Researcher: The target is a DUF4369 domain-containing protein from Pedobacter, with this sequence: MKNAYLLIWGLLSLSLTQCSKIPASESIALEKCNLTGKLTGIETQQGTVYFTNEVSGIILTEYRYIIVTGSQKLPLLLCNYPAAKYPLKAKESKTLTFSAKVEVLPAETDAVSINAELTAIRF

The starting binder is a nanobody, numbered sequentially along its chain: EVQLVESGGGLVQAGGFLRLSCELRGSTLDDYATAWFRQAPGKEREFVAGMSLYTYYAEFVKGRFTISRDNAKSTVYLQMSSLKPEDTAIYFCARADSLLISRRPEDYDYWGRGTQVTVSS

Co-folded model of the target and the binder:
Amino acid sequence: MKNAYLLIWGLLSLSLTQCSKIPASESIALEKCNLTGKLTGIETQQGTVYFTNEVSGIILTEYRYIIVTGSQKLPLLLCNYPAAKYPLKAKESKTLTFSAKVEVLPAETDAVSINAELTAIRF
Amino acid sequence: EVQLVESGGGLVQAGGFLRLSCELRGSTLDDYATAWFRQAPGKEREFVAGMSLYTYYAEFVKGRFTISRDNAKSTVYLQMSSLKPEDTAIYFCARADSLLISRRPEDYDYWGRGTQVTVSS
């Protein structure tokens, strides 16, 4: 039984075939952020996420989730990391695959991070 | 055991150049931020440049210094050009347990002994 039988995504209630069990596809609802600047999309990136209150010696008012990725010139300051499902302790890190909308900074901006909204995440 | 070994310091005339090397023994470069700091006599240790998956430079060295690396040699470089007498300092290599580059010395977990750079007028 596959998608051709039903319109139901990821609800394979029964399979008796010799095929390996299909893992349940987890759909993570990512909250939208109110980023107001110009944004650009990046897709299917590799990175490492941190939970920290400091970026480049700038003390944040609270702990925030930061991704370091080789595809960007600065760390990404996440506005919508799903912490309830994927908790991180202070100074912990975890590698991930992600997609995001990232702020486009003006040339020669003196910034230490880029604001970003996740659009997909996988550990 | 992680060990950081700096080399390449020396005496140079103003306007000259040097390349500093930091070999990170017992460590990889891909998982950690590496940074150069410097300390002049009577001053606090100050951030110069950092490298992880991205680079970050202190404002005073913009356009004069370039950080780079060679992963096969586990070595980070600081190419210094247009040197000024105020660049005279002991230069230290440091590694954090994080990919996040920080300007604060206390955020770095391993330090080299430093290499002296002296720029004469």

What is the site like?

Modeller: The target's strands contribute Tyr50, Thr52 and Val68, and its loops add residues such as Glu54, Ser56, Gly57, Leu74, Pro75 and Val112. All structures and effects on binding here are computed predictions, not measurements.

Researcher: Is the R103F mutant a stronger or weaker binder than the start?

Modeller: Weaker, by prediction. The swap trades a positive charge in CDR3 for an aromatic ring. Neither design has a reliable placement on the target, so contacts can't explain the drop.

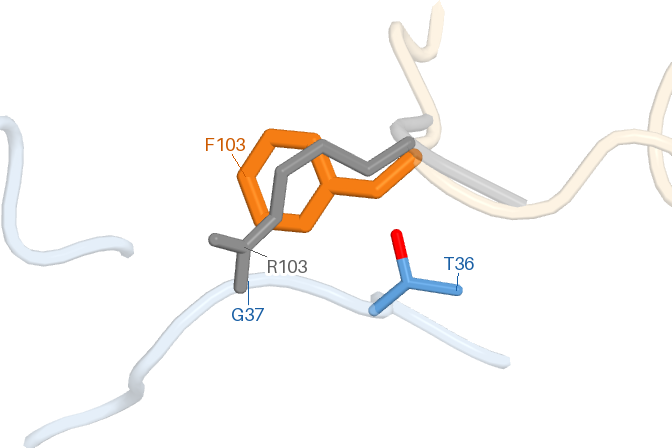
R103F near target Thr36 and Gly37, with the old side chain gray, the new one orange and target residues blue. These views use one predicted model apiece and draw its polar contacts as dashes; the text counts only contacts that most of the models share.

Researcher: Any binding benefit from S98D/L99Y/R104P/D107E?

Modeller: None, it's a predicted liability. CDR3 becomes more negative and gains a ring and a backbone-restricting proline. Its position remains uncertain, and no single swap can be blamed.

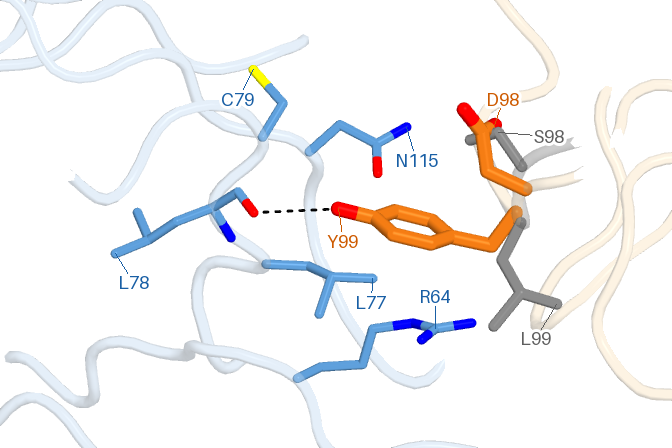
L99Y and S98D near target Arg64, Leu77, Leu78, Cys79 and Asn115.

Researcher: I'm worried S52W/T55E/L99V/R104H might wreck binding. Should I be?

Modeller: Yes, binding is predicted to worsen. CDR2 gains bulk and an acid while two CDR3 side chains shorten, and there is still no dependable interface to interpret.

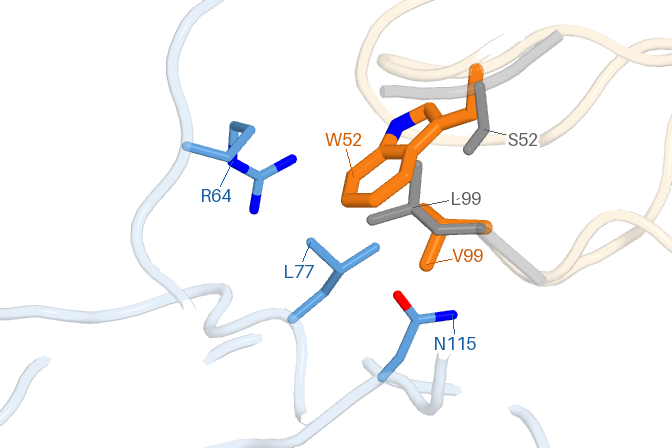
L99V and S52W near target Arg64, Leu77 and Asn115.

Researcher: Is Y54F/T55I/S102I/R104F stronger or weaker than the start?

Modeller: Weaker in the model, so the start stays. Polar groups in CDR2 and CDR3 give way to hydrophobic ones, yet no clear binding mode emerges. Greasier loops alone seem insufficient.

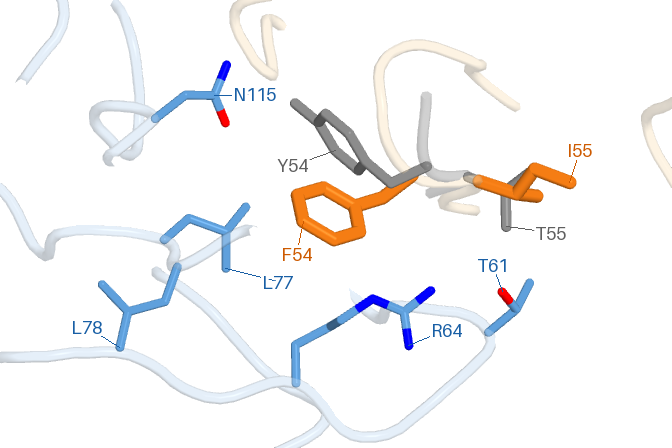
Y54F and T55I near target Thr61, Arg64, Leu77, Leu78 and Asn115.

Researcher: Does A33V/Y56F/S98T/R103F bring any benefit?

Modeller: Yes, a large predicted benefit, making this the best design so far. The nanobody now has a defined position. In CDR2, its Phe56 rests against target Ser56, Leu74 and Val112, a mostly nonpolar patch that plausibly suits a ring without a hydroxyl. In CDR3, Thr98 hydrogen-bonds to target Tyr50. Binder Phe103 makes a backbone hydrogen bond with target Glu54 and lies against target Ser56 and Gly57, whose small size may let a flat ring come close. Val33, in CDR1, makes no lasting contact.

R103F alone was unfavorable, so its effect may depend on the other swaps, and none earns sole credit.

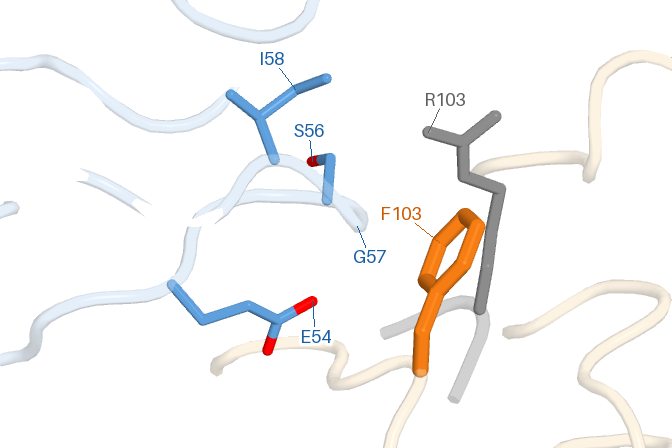
R103F beside target Glu54, Ser56, Gly57 and Ile58.

Researcher: Should I worry about adding L53F/L99F/I101Y/F103Y to that design?

Modeller: Yes, predicted binding worsens greatly. Binder Leu53 sat against target Val68, Thr69 and Gly70, while binder Leu99 touched Val68 and made a backbone hydrogen bond with target Tyr50. With all four side chains enlarged, the placement becomes uncertain. Crowding is a possible cause.

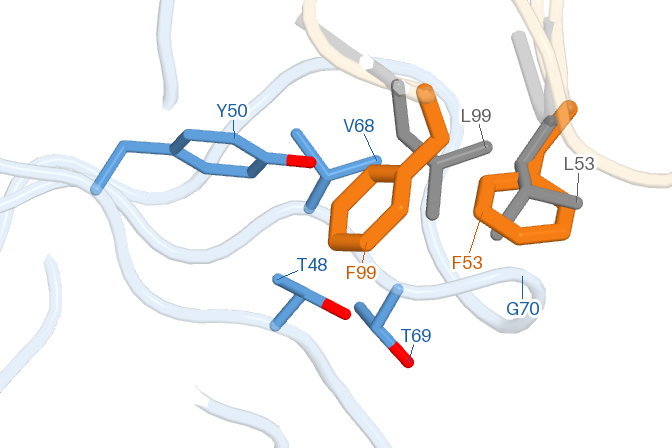
L53F and L99F overlaid near target Thr48, Tyr50, Val68, Thr69 and Gly70.

Researcher: Is L53I/F56A/E59S/S102K stronger or weaker than the best design so far?

Modeller: Far weaker, by prediction, with no settled interface. Alanine removes the ring that covered target Leu74 and Val112, and lysine replaces the binder's Ser102, which hydrogen-bonded to target Glu54. In CDR2, isoleucine also reshapes a packing residue, and serine removes an acid near target Asp110. Their separate effects are unresolved.

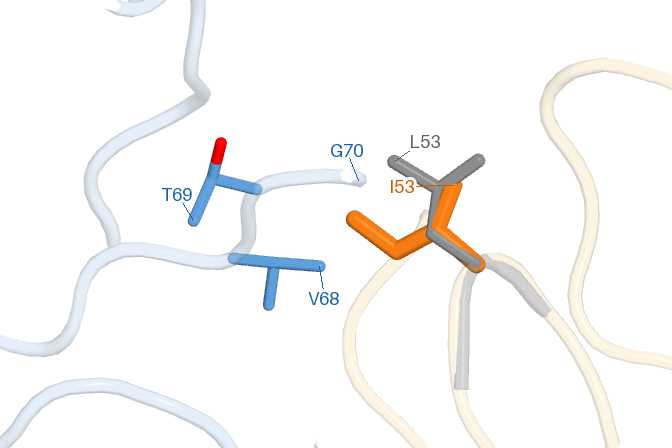
L53I overlaid near target Val68, Thr69 and Gly70.

Researcher: Any benefit from I101Q alone?

Modeller: None, it's a major predicted liability. Ile101 in CDR3 only grazes target Glu54 and Ser56, yet with polar glutamine the binder loses its defined position. Those contacts don't explain it. Perhaps isoleucine supports the loop's shape.

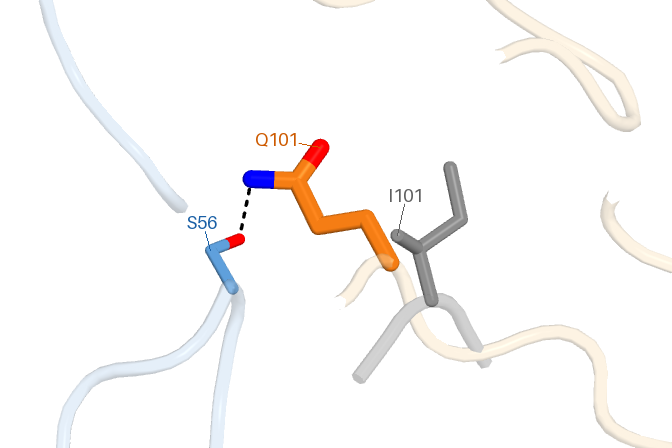
I101Q beside target Ser56.

Researcher: Could T98N wreck binding?

Modeller: Yes, binding is expected to fall sharply. Binder Asn98 still touches target Tyr50 but lacks threonine's hydrogen bond to it. Both residues are polar, so threonine's compact, branched shape or the position of its hydroxyl may be what matters.

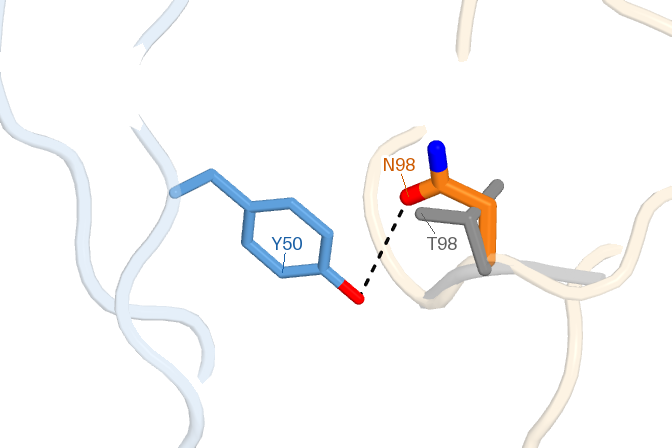
T98N beside target Tyr50.

Researcher: Does F103M make a stronger or weaker binder?

Modeller: Weaker, as modelled. Methionine keeps contact with target Gly57 but loses target Ser56 and the backbone bond with Glu54. Elsewhere, binder Phe56 parts from target Leu74, and binder Leu100 from target Pro75. A flexible chain seems to seat the interface less well than a rigid ring.

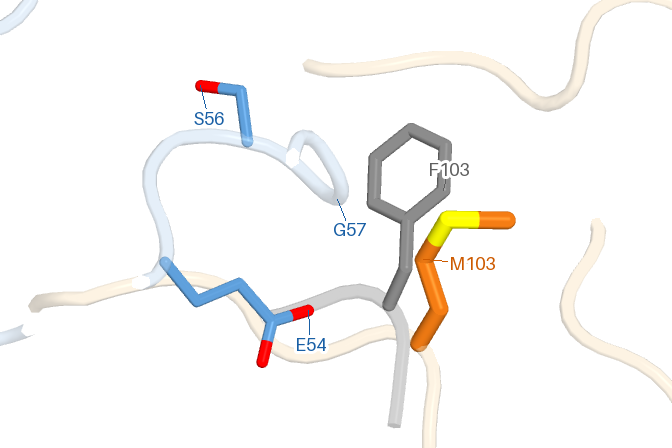
F103M beside target Glu54, Ser56 and Gly57.

Researcher: Is anything gained with T98R?

Modeller: No, it carries a heavy predicted cost. The small CDR3 residue that bonded to target Tyr50 becomes long and charged, and the binder can no longer be placed reliably. As with asparagine, a larger side chain may fit poorly here.

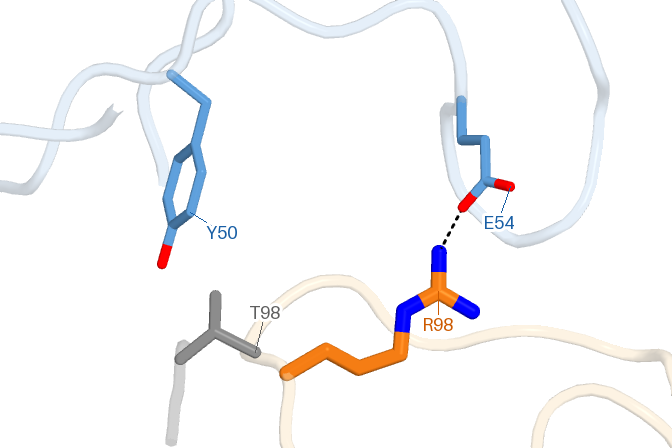
T98R near target Tyr50 and Glu54.

Researcher: I'm worried E59H might damage binding. Should I be?

Modeller: No, it's predicted to enhance it, and this becomes the best design so far. Glu59 in CDR2 sat close to target Asp110, putting two negative charges together. Histidine is mostly neutral and makes no persistent target contact, so the gain probably comes from relieving repulsion. Binder Thr98 also loses its hydrogen bond and now only brushes target Tyr50, which suggests its shape matters more than that bond.

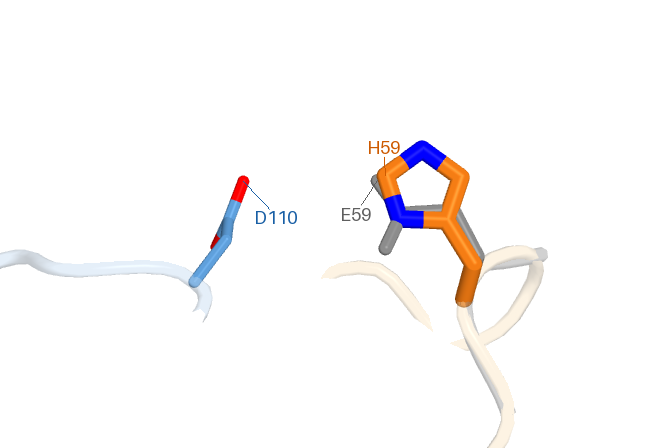
E59H near target Asp110.

Researcher: With His59 kept, is V33A/F56Y/T98S/F103R stronger or weaker?

Modeller: Far weaker, by prediction. This restores four starting residues, replacing both phenylalanines that lay around target Ser56, and the defined interface disappears. His59 apparently can't establish it alone, though which reversal matters most is unknown.

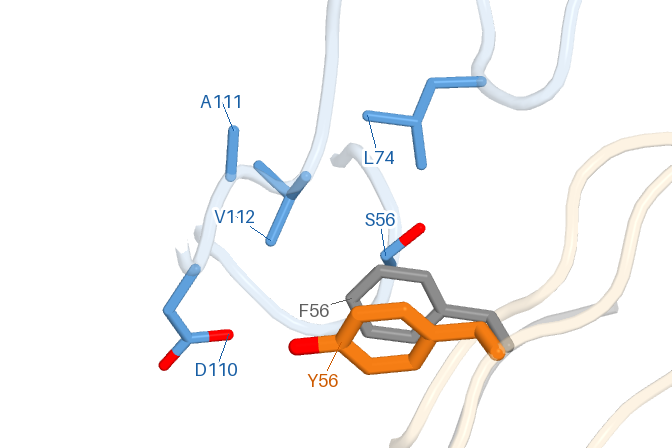
F56Y near target Ser56, Leu74, Asp110, Ala111 and Val112.

Researcher: Any binding benefit from F56Y/T98H/L99I/L100I?

Modeller: None, the computed loss is large, and the placement turns uncertain. Binder Leu100 had nestled among target Tyr50, Thr52, Val68 and Pro75, next to binder Leu99. Isoleucine branches nearer the backbone, which may spoil that fit. The added hydroxyl at binder position 56 or the ring at 98 could equally be responsible.

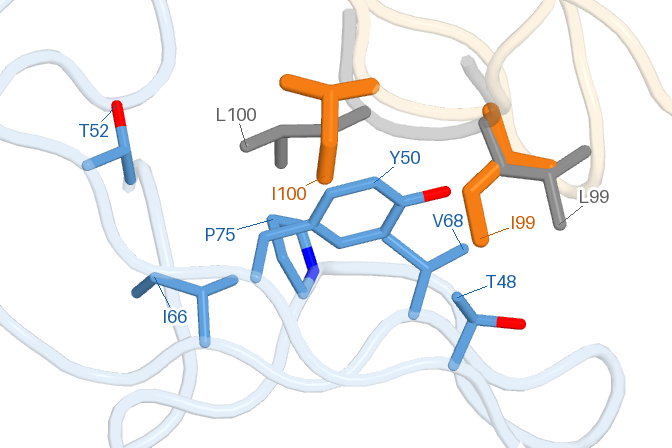
L100I and L99I overlaid near target Tyr50, Thr52, Val68 and Pro75.

Researcher: Should I be concerned about F103I?

Modeller: Yes, binding is predicted to worsen severely. Like methionine, isoleucine retains only target Gly57, and binder Phe56 loses target Leu74. The hydrogen bond from binder Ser102 to target Glu54 goes too, and new packing between binder Leu99 and target Tyr50 doesn't compensate. Position 103 seems to need more than hydrophobicity.

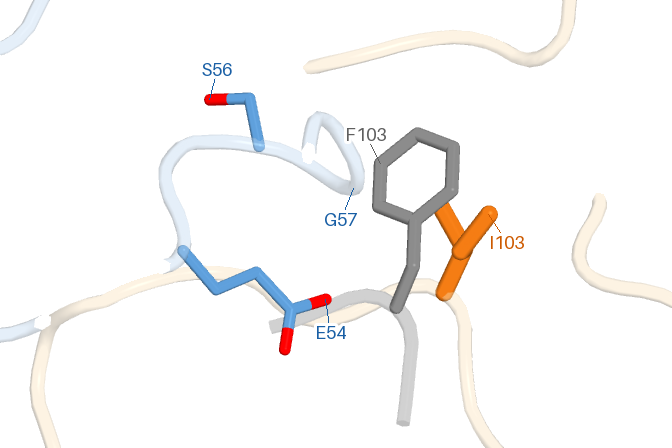
F103I beside target Glu54, Ser56 and Gly57.

Researcher: Is L100Y stronger or weaker than the best design so far?

Modeller: Far weaker in the model. This CDR3 leucine bridged the target's strand residues and Pro75, whereas tyrosine leaves no trustworthy arrangement. Its larger, polar-tipped ring may not fit that mostly nonpolar surface.

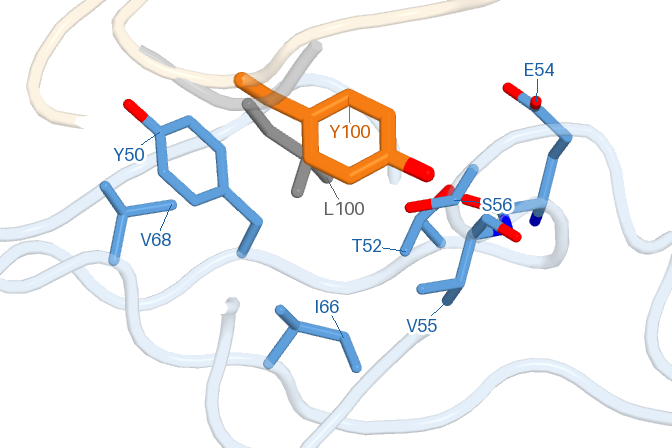
L100Y overlaid near target Tyr50, Thr52, Ile66 and Val68.

Researcher: Does L100M offer any benefit?

Modeller: None, it's a large predicted liability. Methionine is hydrophobic and close to leucine in size, yet the packing around target Tyr50 and Val68 gives way to an uncertain placement. Together with tyrosine, it suggests a need for leucine's particular branched shape.

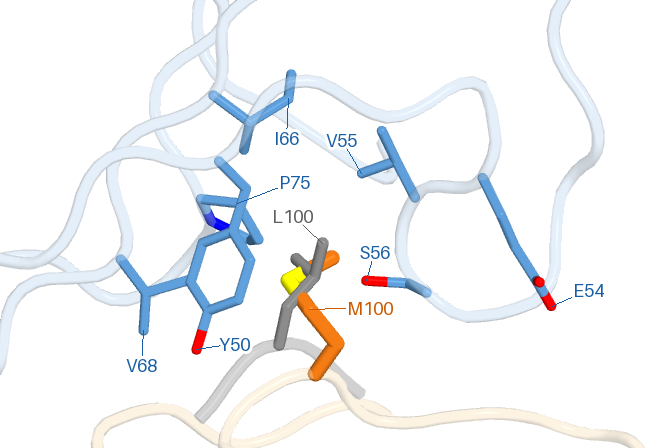
L100M near target Tyr50, Ile66, Val68 and Pro75.

Researcher: Which design is best overall?

Modeller: The one carrying A33V/Y56F/E59H/S98T/R103F. It has a confidently modelled interface and is predicted to bind far better than the start: EVQLVESGGGLVQAGGFLRLSCELRGSTLDDYVTAWFRQAPGKEREFVAGMSLYTFYAHFVKGRFTISRDNAKSTVYLQMSSLKPEDTAIYFCARADTLLISFRPEDYDYWGRGTQVTVSS

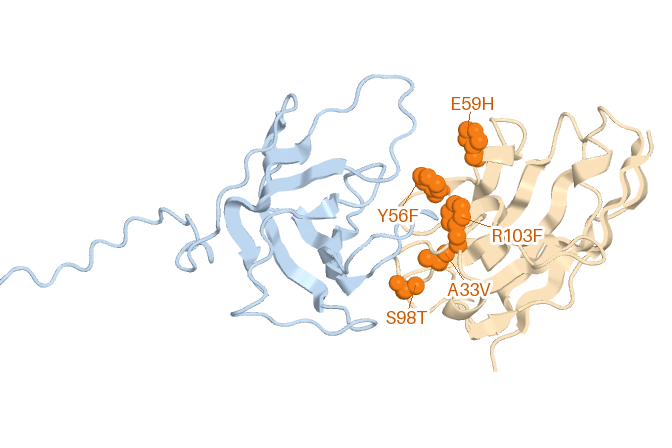
The final complex, with the target pale blue, the binder pale orange and side chains that differ from the start as orange spheres.

Researcher: What does this target want from a binder?

Modeller: The predictions favor closely fitted hydrophobic side chains on CDR2 and CDR3. Binder Leu53, Tyr54, Leu99 and Leu100 gather around target Val68, and binder Phe56 covers target Leu74 and Val112. Within this interface, phenylalanine is favored at binder position 103, over target Ser56 and Gly57. Hydrogen bonds link binder Leu99 to target Tyr50, and binder Ser102 and Phe103 to target Glu54.

They also favor keeping the binder's compact Thr98 and nonpolar Ile101, despite their light contacts, and avoiding an acid at position 59. Binder Arg104 touches target Glu54, while binder Asp107 remains near that same acid, a possible repulsion whose removal is untested. Avoid enlarging position 98 or treating hydrophobic residues as interchangeable at 100 and 103, where even conservative swaps are predicted to weaken binding.